# Side-chain replacements in a nanobody against a bacterial cupin protein

The target was an (S)-ureidoglycine aminohydrolase cupin domain-containing protein from Betaproteobacteria. The site lay mostly on its strands and adjoining loops, where aromatic and aliphatic side chains mixed with charged ones. The binder was a 126-residue nanobody (VHH).

Target sequence: MAPEIILIDSTEGHPPTRDQPRADRRVHGAPQRETWTLHEAGPMSAGIWTCEVGRWRIAFPAGRQEFFHVLQGRVRLHGPVGAVDVGPGQGAVIPPGFAGEFEVLEPVRKQFVLVDVNG

Starting nanobody: QVQLVESGGGLVQAGGSLRLSCAASGNLSKIKTMGWYRQTPGSQRELVATIMYDMYDPAGNTNYVDSVKGRFTISGDNAKNTVYLQMSSLKPEDTAVYYCNLRMYVPELRRIGDYWGQGTQVTVSS

Backbone model:
């Protein structure tokens, strides 16, 4: 089987996984989230993610980190020292072991790469 | 390729406890829902409990059918693709075959994969 290049720009032909933050994690809102995992191999996955306005607590295990690039909308990551806003054309990394809050200020569409090296 | 192996079933007296385990193997996503269903002869398979793992919360999000709330606890070790069902205060009506279930998106197939184990018998004597 020959590997092919996978574009991370269209969700056509892929059903999303839909969810919401756990109720006990929500700071405000009950935002609907949609995830299109367009590639998953070994420790790495990549895709498109959308989310409605809302705010919830997040925690990454020591082996998980995420790079994302915002296509539309705006998010705010609240950490122990302060908050960082990420808008269209900007990228950010949520590092391994991060605990804080993810806030969606404007309905967001982002590209992501999730790396999950467990055990 | 995805396989689910249940264990921990058996015969127990009413009021007793059992712990079921399910280990999943294969090419598995860390973003998935695992759970337990049960079935008696002549009936449809019934949801018992699920645990859903998303990108941002490693603890998982649990859900239970009302008849087991307060008696059963689902837990998991997502790094090991293993889920457990701790069953306490067992009643004769809990007698059933218990099936492990796994659902995850499979990018190569462009669909949600839905996988089942072979089942493990739980029998609660009165």
């Amino acid at each position: 089987m020959a590997p092919e290049i996978i574009l991370i720009d269209s969700t056509e032909g892929h059903p999303p996984t839909r969810d919401q933050p756990r109720a006990d994690r929500r700071v405000h809102g009950a935002p609907q989230r949609e995830t299109w995992t367009l590639h998953e191999a070994g420790p790495m996955s990549a895709g498109i993610w959308t989310c409605e306005v809302g705010r919830w607590r997040i925690a990454f295990p020591a082996g998980r980190q995420e790079f994302f690039h915002v296509l539309q909308g705006r998010v705010r990551l609240h950490g122990p020292v302060g908050a960082v806003d990420v808008g269209p054309g900007q990228g950010a990394v949520i590092p391994p072991g991060f605990a804080g809050e993810f806030e969606v200020l404007e309905p967001v569409r982002k590209q992501f790469v999730l790396v999950d090296v467990n055990g | 390729q995805v396989q689910l192996v249940e264990s921990g079933g058996g015969l127990v007296q009413a009021g007793g406890s059992l712990r079921l385990s399910c280990a999943a193997s294969g090419n598995l996503s860390k973003i998935k829902t695992m759970g337990w269903y049960r079935q008696t002869p002549g009936s449809q398979r019934e949801l018992v409990a699920t645990i859903m793992y998303d990108m941002y919360d490693p603890a998982g999000n649990t859900n239970y059918v009302d008849s087991v709330k307060g008696r059963f606890t689902i837990s998991g070790d997502n790094a090991k693709n293993t889920v457990y069902l701790q069953m306490s205060s067992l009643k004769p009506e809990d007698t059933a075959v218990y099936y492990c279930n796994l659902r995850m998106y499979v990018p190569e197939l462009r669909r949600i994969g839905d996988y089942w184990g072979q089942g493990t018998q739980v029998t609660v004597s009165s």

Residues are numbered sequentially along each chain, not by an antibody scheme. Each variant was made from and compared with the current lead, initially the starting nanobody. Every structure, and every gain, loss or lack of change in binding, was estimated by computation rather than measured.

## 1. Pro107Lys

Pro107Lys in CDR3 left predicted binding about the same and was not kept. Proline had rested against target Thr37, Leu38 and His39, whereas lysine only grazed the last two. Some CDR2 contacts also shifted, so the proline's fit was apparently either dispensable or compensated for.

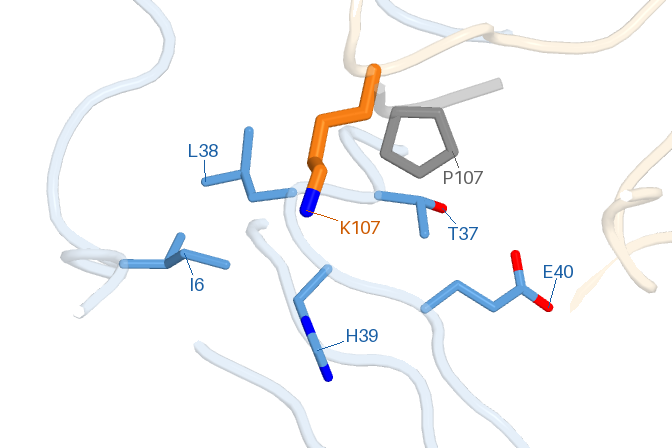
Pro107Lys near target Thr37, Leu38 and His39, with the old side chain gray, the new one orange and target residues blue. Each close-up shows one of several predicted models, with close polar atoms joined by dashes; the text follows the consensus of the predictions, so the two can differ.

## 2. Ala59Ser

Ala59Ser in CDR2 made no appreciable difference to predicted binding, and alanine stayed. Serine turned faint contacts with target Arg22 and Arg25 into hydrogen bonds. Such bonds may only repay the cost of separating polar groups from water.

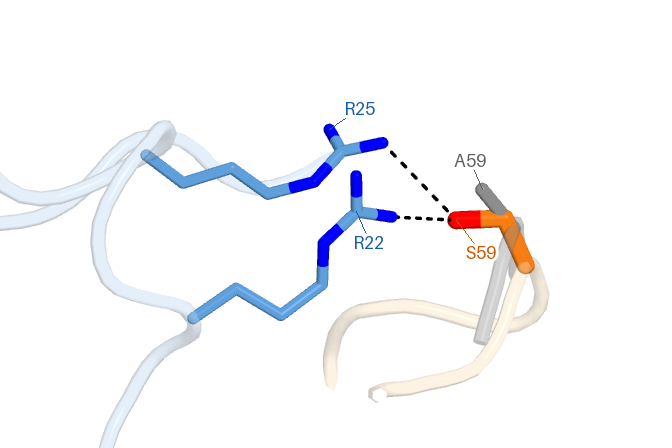
Ala59Ser beside target Arg22 and Arg25.

## 3. Asp57Leu

Asp57Leu in CDR2 was predicted to weaken binding and was set aside. Aspartate had formed salt bridges with target Arg22 and Arg25. Leucine lay against both but could not pair with their charges, suggesting that nonpolar contact was a poor substitute here.

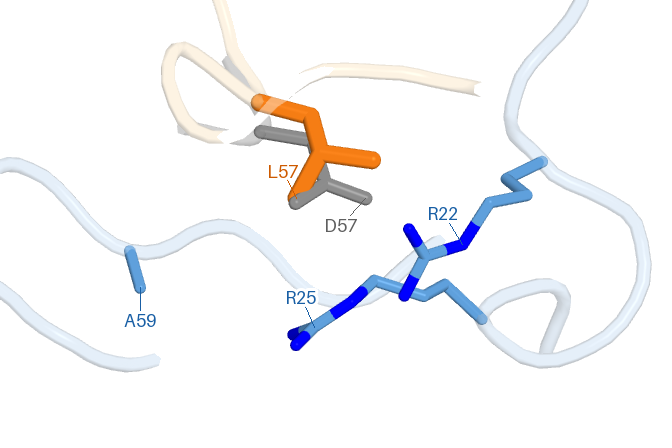
Asp57Leu with target Arg22, Arg25 and Ala59.

## 4. Arg110Gly

With Arg110Gly in CDR3, predicted binding was weaker, so arginine remained. It had leaned on target His14, while glycine only brushed target Gly13, His14 and Pro15. Losing the side chain probably cost useful contact, and glycine may also have loosened the loop.

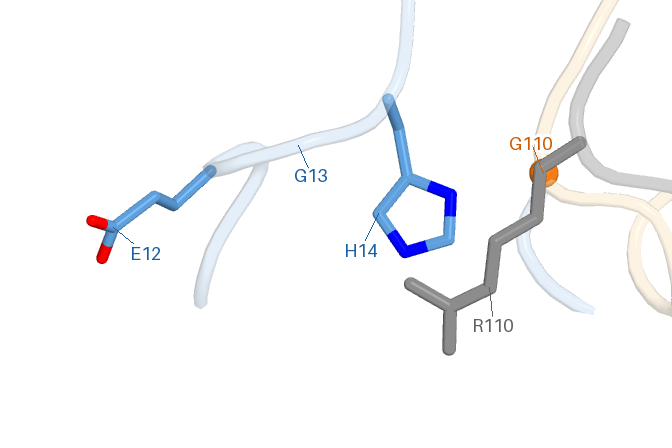
Arg110Gly near target Glu12, Gly13 and His14.

## 5. Tyr56Leu

Tyr56Leu in CDR2 was predicted to weaken binding greatly and was dropped. Tyrosine had nestled among target Trp49, Ile58, Phe60 and Phe102 while hydrogen bonding to target Glu66 and Lys110. The variant could not be placed reliably on the target, leaving its contacts unknown. Leucine lacks both the aromatic ring and the hydroxyl that seemed to suit this partly hydrophobic, partly polar pocket.

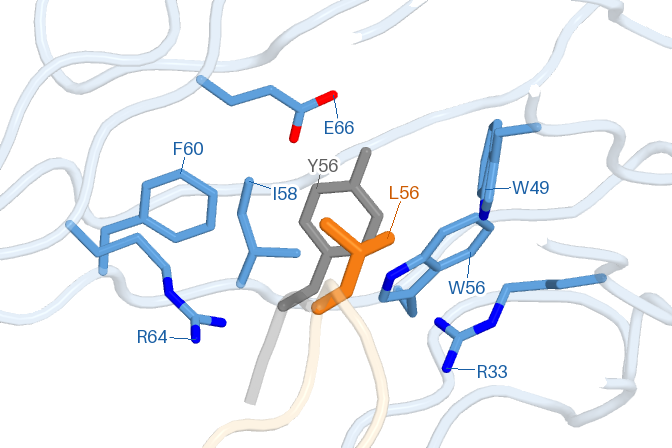
Tyr56Leu among target Trp49, Trp56, Ile58, Phe60 and Glu66.

## 6. Arg110Lys

Predicted binding was essentially unchanged by Arg110Lys in CDR3, which was not adopted. Lysine lay against target His14 as arginine had. Together with the glycine result, this suggested that either long, positive side chain would serve, although length and charge were not tested separately.

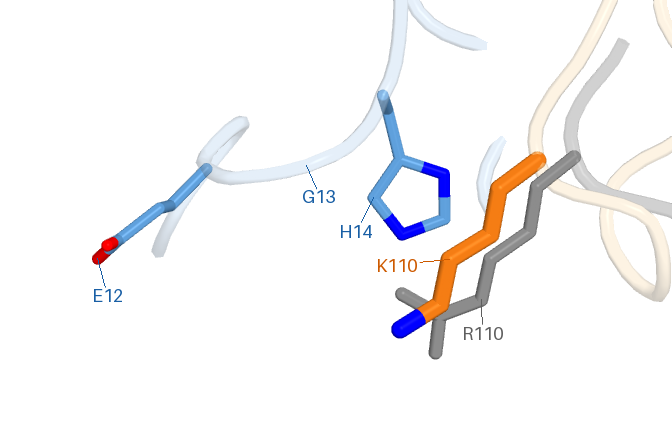
Arg110Lys beside target Glu12, Gly13 and His14.

## 7. Met55Glu

Met55Glu in CDR2 made predicted binding far weaker and was discarded. Methionine had touched target Phe112 and Leu114, with its backbone hydrogen bonded to target Arg64. No dependable model of the new complex emerged. A likely difficulty was placing a negative charge in hydrophobic surroundings near target Glu66.

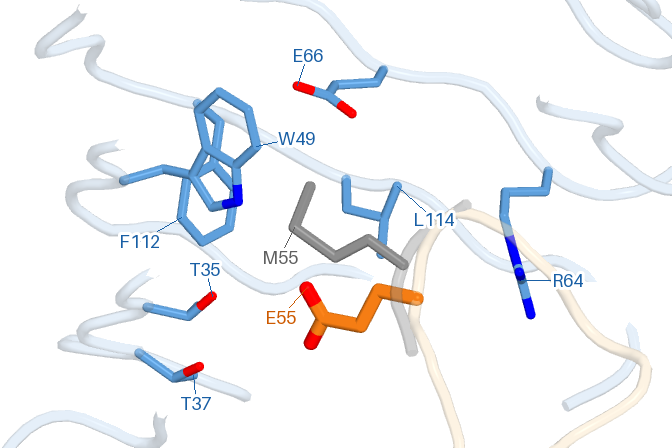
Met55Glu with target Trp49, Arg64, Glu66, Phe112 and Leu114.

## 8. Ile31Leu

Ile31Leu in CDR1 was predicted to strengthen binding, and this variant became the current lead. Isoleucine had skimmed target Leu114; leucine did likewise and just reached target Thr37.

Elsewhere, the backbone of binder Lys30 gained a hydrogen bond to target Glu40, binder Met55 traded contact with target Leu114 for Trp49, and binder Tyr56 lost a backbone hydrogen bond with target Ala59. The benefit may have come from the loops resettling, but these mixed changes did not clearly explain it.

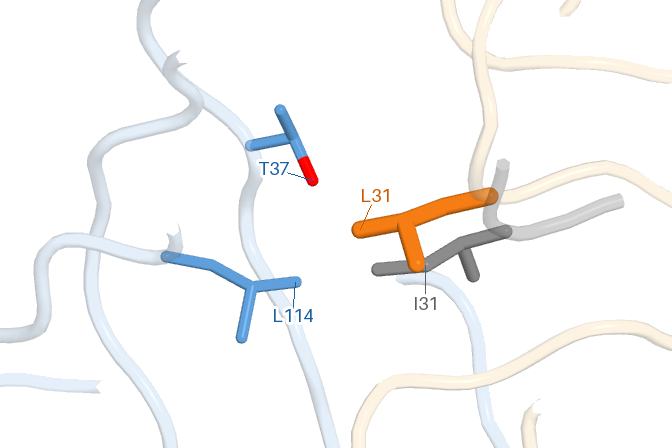
Ile31Leu near target Thr37 and Leu114.

## 9. Ser29Asn

Ser29Asn in CDR1 had little effect on predicted binding, and serine was retained. Its hydrogen bond to target Glu40 gave way to simple contact between asparagine and that residue, while binder Met55 lost contact with target Glu66. The hydrogen bond therefore seemed replaceable.

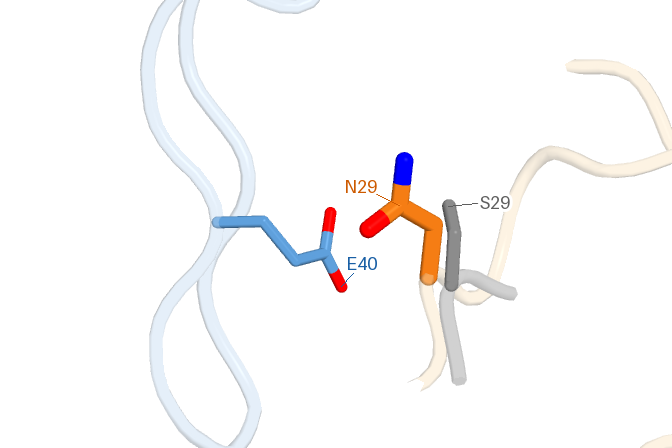
Ser29Asn beside target Glu40.

## 10. Asp57Leu

Asp57Leu, now combined with the retained Leu31, gave weaker predicted binding and was not kept. Leucine again touched target Arg22 and Arg25 without the salt bridges. A new contact between binder Pro58 and target Arg64 evidently did not make up the loss.

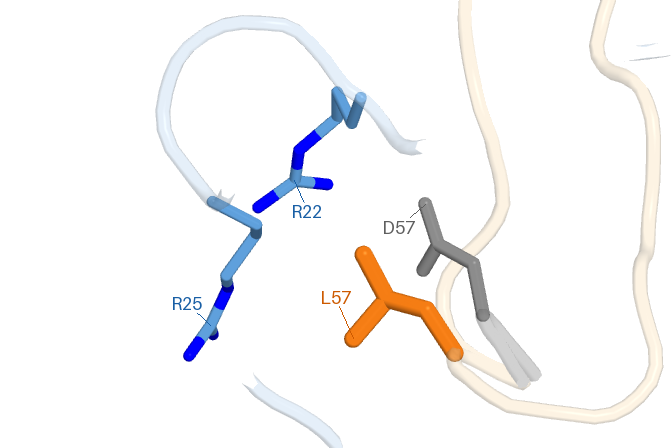
Asp57Leu beside target Arg22 and Arg25.

## 11. Asp57Glu

With Asp57Glu, predicted binding was stronger, and the replacement joined Ile31Leu in the current lead. Glutamate preserved the salt bridges to target Arg22 and Arg25 and the close contact with Arg22. Unchanged partners could not explain the gain, though the extra methylene may have allowed better charge-pairing geometry.

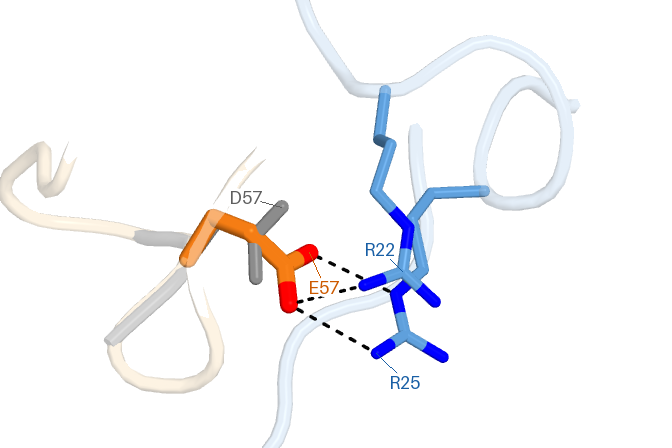
Asp57Glu with target Arg22 and Arg25.

## 12. Ser29Asp

Ser29Asp in CDR1 was predicted to weaken binding, so the current lead stood. Aspartate hydrogen bonded to target Ser45 but put a negative charge beside target Glu40, serine's former partner. The backbone of binder Lys30 also lost its bond to that glutamate. Because the similarly sized, neutral asparagine had been tolerated, repulsion was the likely cause.

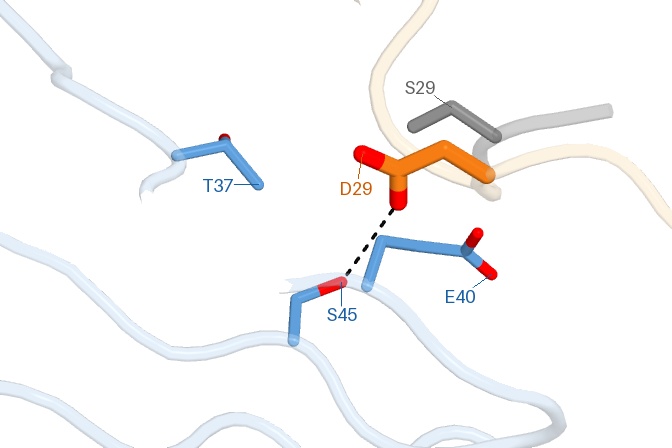
Ser29Asp near target Thr37, Glu40 and Ser45.

## 13. Met52Gln

Predicted binding held roughly steady with Met52Gln in CDR2, which was not carried forward. Methionine had made marginal contact with target Arg18 and Asp19, whereas glutamine hydrogen bonded to the backbone of Arg18. As at binder position 59, added hydrogen bonding brought no clear advantage.

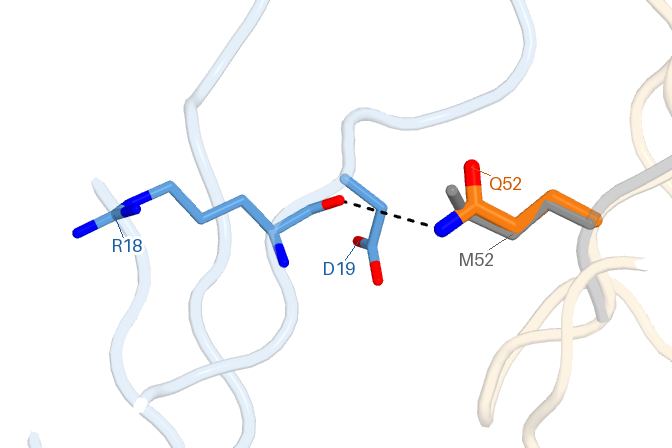
Met52Gln beside target Arg18 and Asp19.

## 14. Ile112Pro

Ile112Pro in CDR3 gave stronger predicted binding and entered the current lead. Isoleucine had scarcely reached target Pro15, Pro16 and Thr17, but proline settled against them. Its ring may have fitted this stretch better while stiffening the loop.

Binder Leu31, Met52 and Tyr105 also gained contact with target Leu114, Asp19 and Pro16, respectively. In exchange, binder Tyr105 lost its hydrogen bond and contact with target His14, and binder Asp54 no longer pressed against target Asp19.

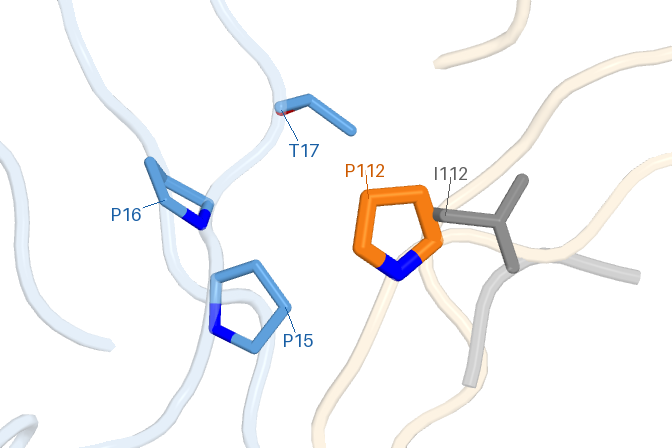
Ile112Pro alongside target Pro15, Pro16 and Thr17.

## 15. Met55Ala

Met55Ala in CDR2 left predicted binding much as it was, and methionine stayed. Alanine kept the backbone hydrogen bond to target Arg64 and contact with Leu114, but no longer reached target Trp49 or Phe112. Among other shifts, binder Tyr56 and Tyr105 gained hydrogen bonds to the target backbone, perhaps compensating. This tolerance suggested that glutamate's earlier penalty came from its charge more than from losing methionine.

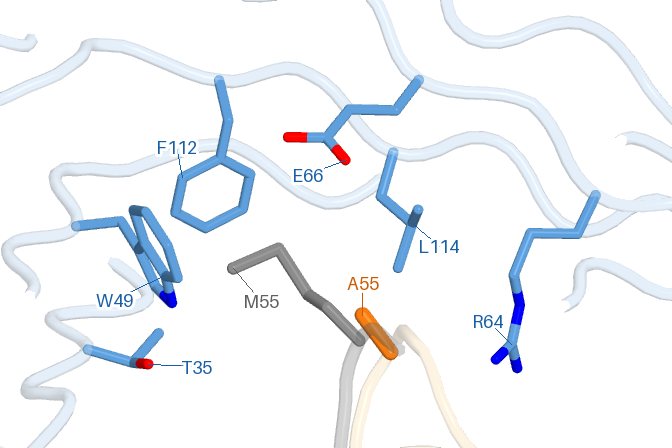
Met55Ala among target Trp49, Arg64, Phe112 and Leu114.

## 16. Tyr105His

With Tyr105His in CDR3, predicted binding was far weaker, and tyrosine was kept. It had spanned target Pro16, Thr17, Trp36 and Thr37. Histidine hydrogen bonded to the backbone of target Pro15 and Thr37 but rested only against Thr37. Binder Arg111 also lost contact with target Pro15, as did binder Pro112 with target Pro16 and Thr17. The larger ring probably supported this whole part of CDR3.

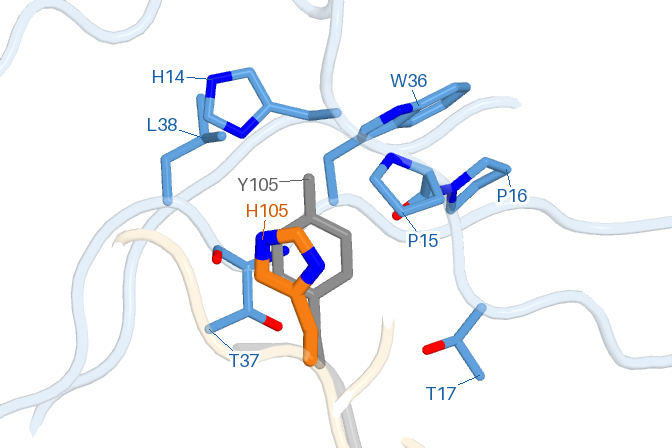
Tyr105His near target Pro15, Pro16, Thr17, Trp36 and Thr37.

## The resulting nanobody

The best design overall was Ile31Leu/Asp57Glu/Ile112Pro. Its predicted binding was far stronger than that of the starting nanobody, and its interface was modelled with confidence.

Final sequence: QVQLVESGGGLVQAGGSLRLSCAASGNLSKLKTMGWYRQTPGSQRELVATIMYDMYEPAGNTNYVDSVKGRFTISGDNAKNTVYLQMSSLKPEDTAVYYCNLRMYVPELRRPGDYWGQGTQVTVSS

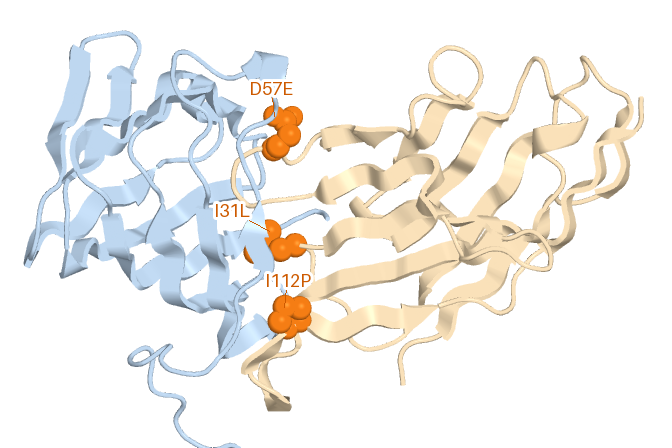
The whole final complex, with the target pale blue, the binder pale orange and the Ile31Leu/Asp57Glu/Ile112Pro side chains as orange spheres.

## What this target wants from a binder

The predictions favored two aromatic anchors: binder Tyr56 in the pocket around target Trp49, Phe60 and Glu66, and binder Tyr105 across target Pro16, Thr17, Trp36 and Thr37. They also favored an acid at binder position 57, preferably glutamate, facing target Arg22 and Arg25. Elsewhere on the binder, leucine at 31 and proline at 112 were each preferred to isoleucine, and position 110 suited either arginine or lysine.

Binder positions 52, 59 and 107 tolerated the replacements tried, as did 29 with asparagine and 55 with alanine, but extra hydrogen bonds alone did not ensure stronger predicted binding. The predictions argued against acids at 29 or 55, removing the charge at 57, stripping the side chain from 110, and shrinking either anchoring tyrosine.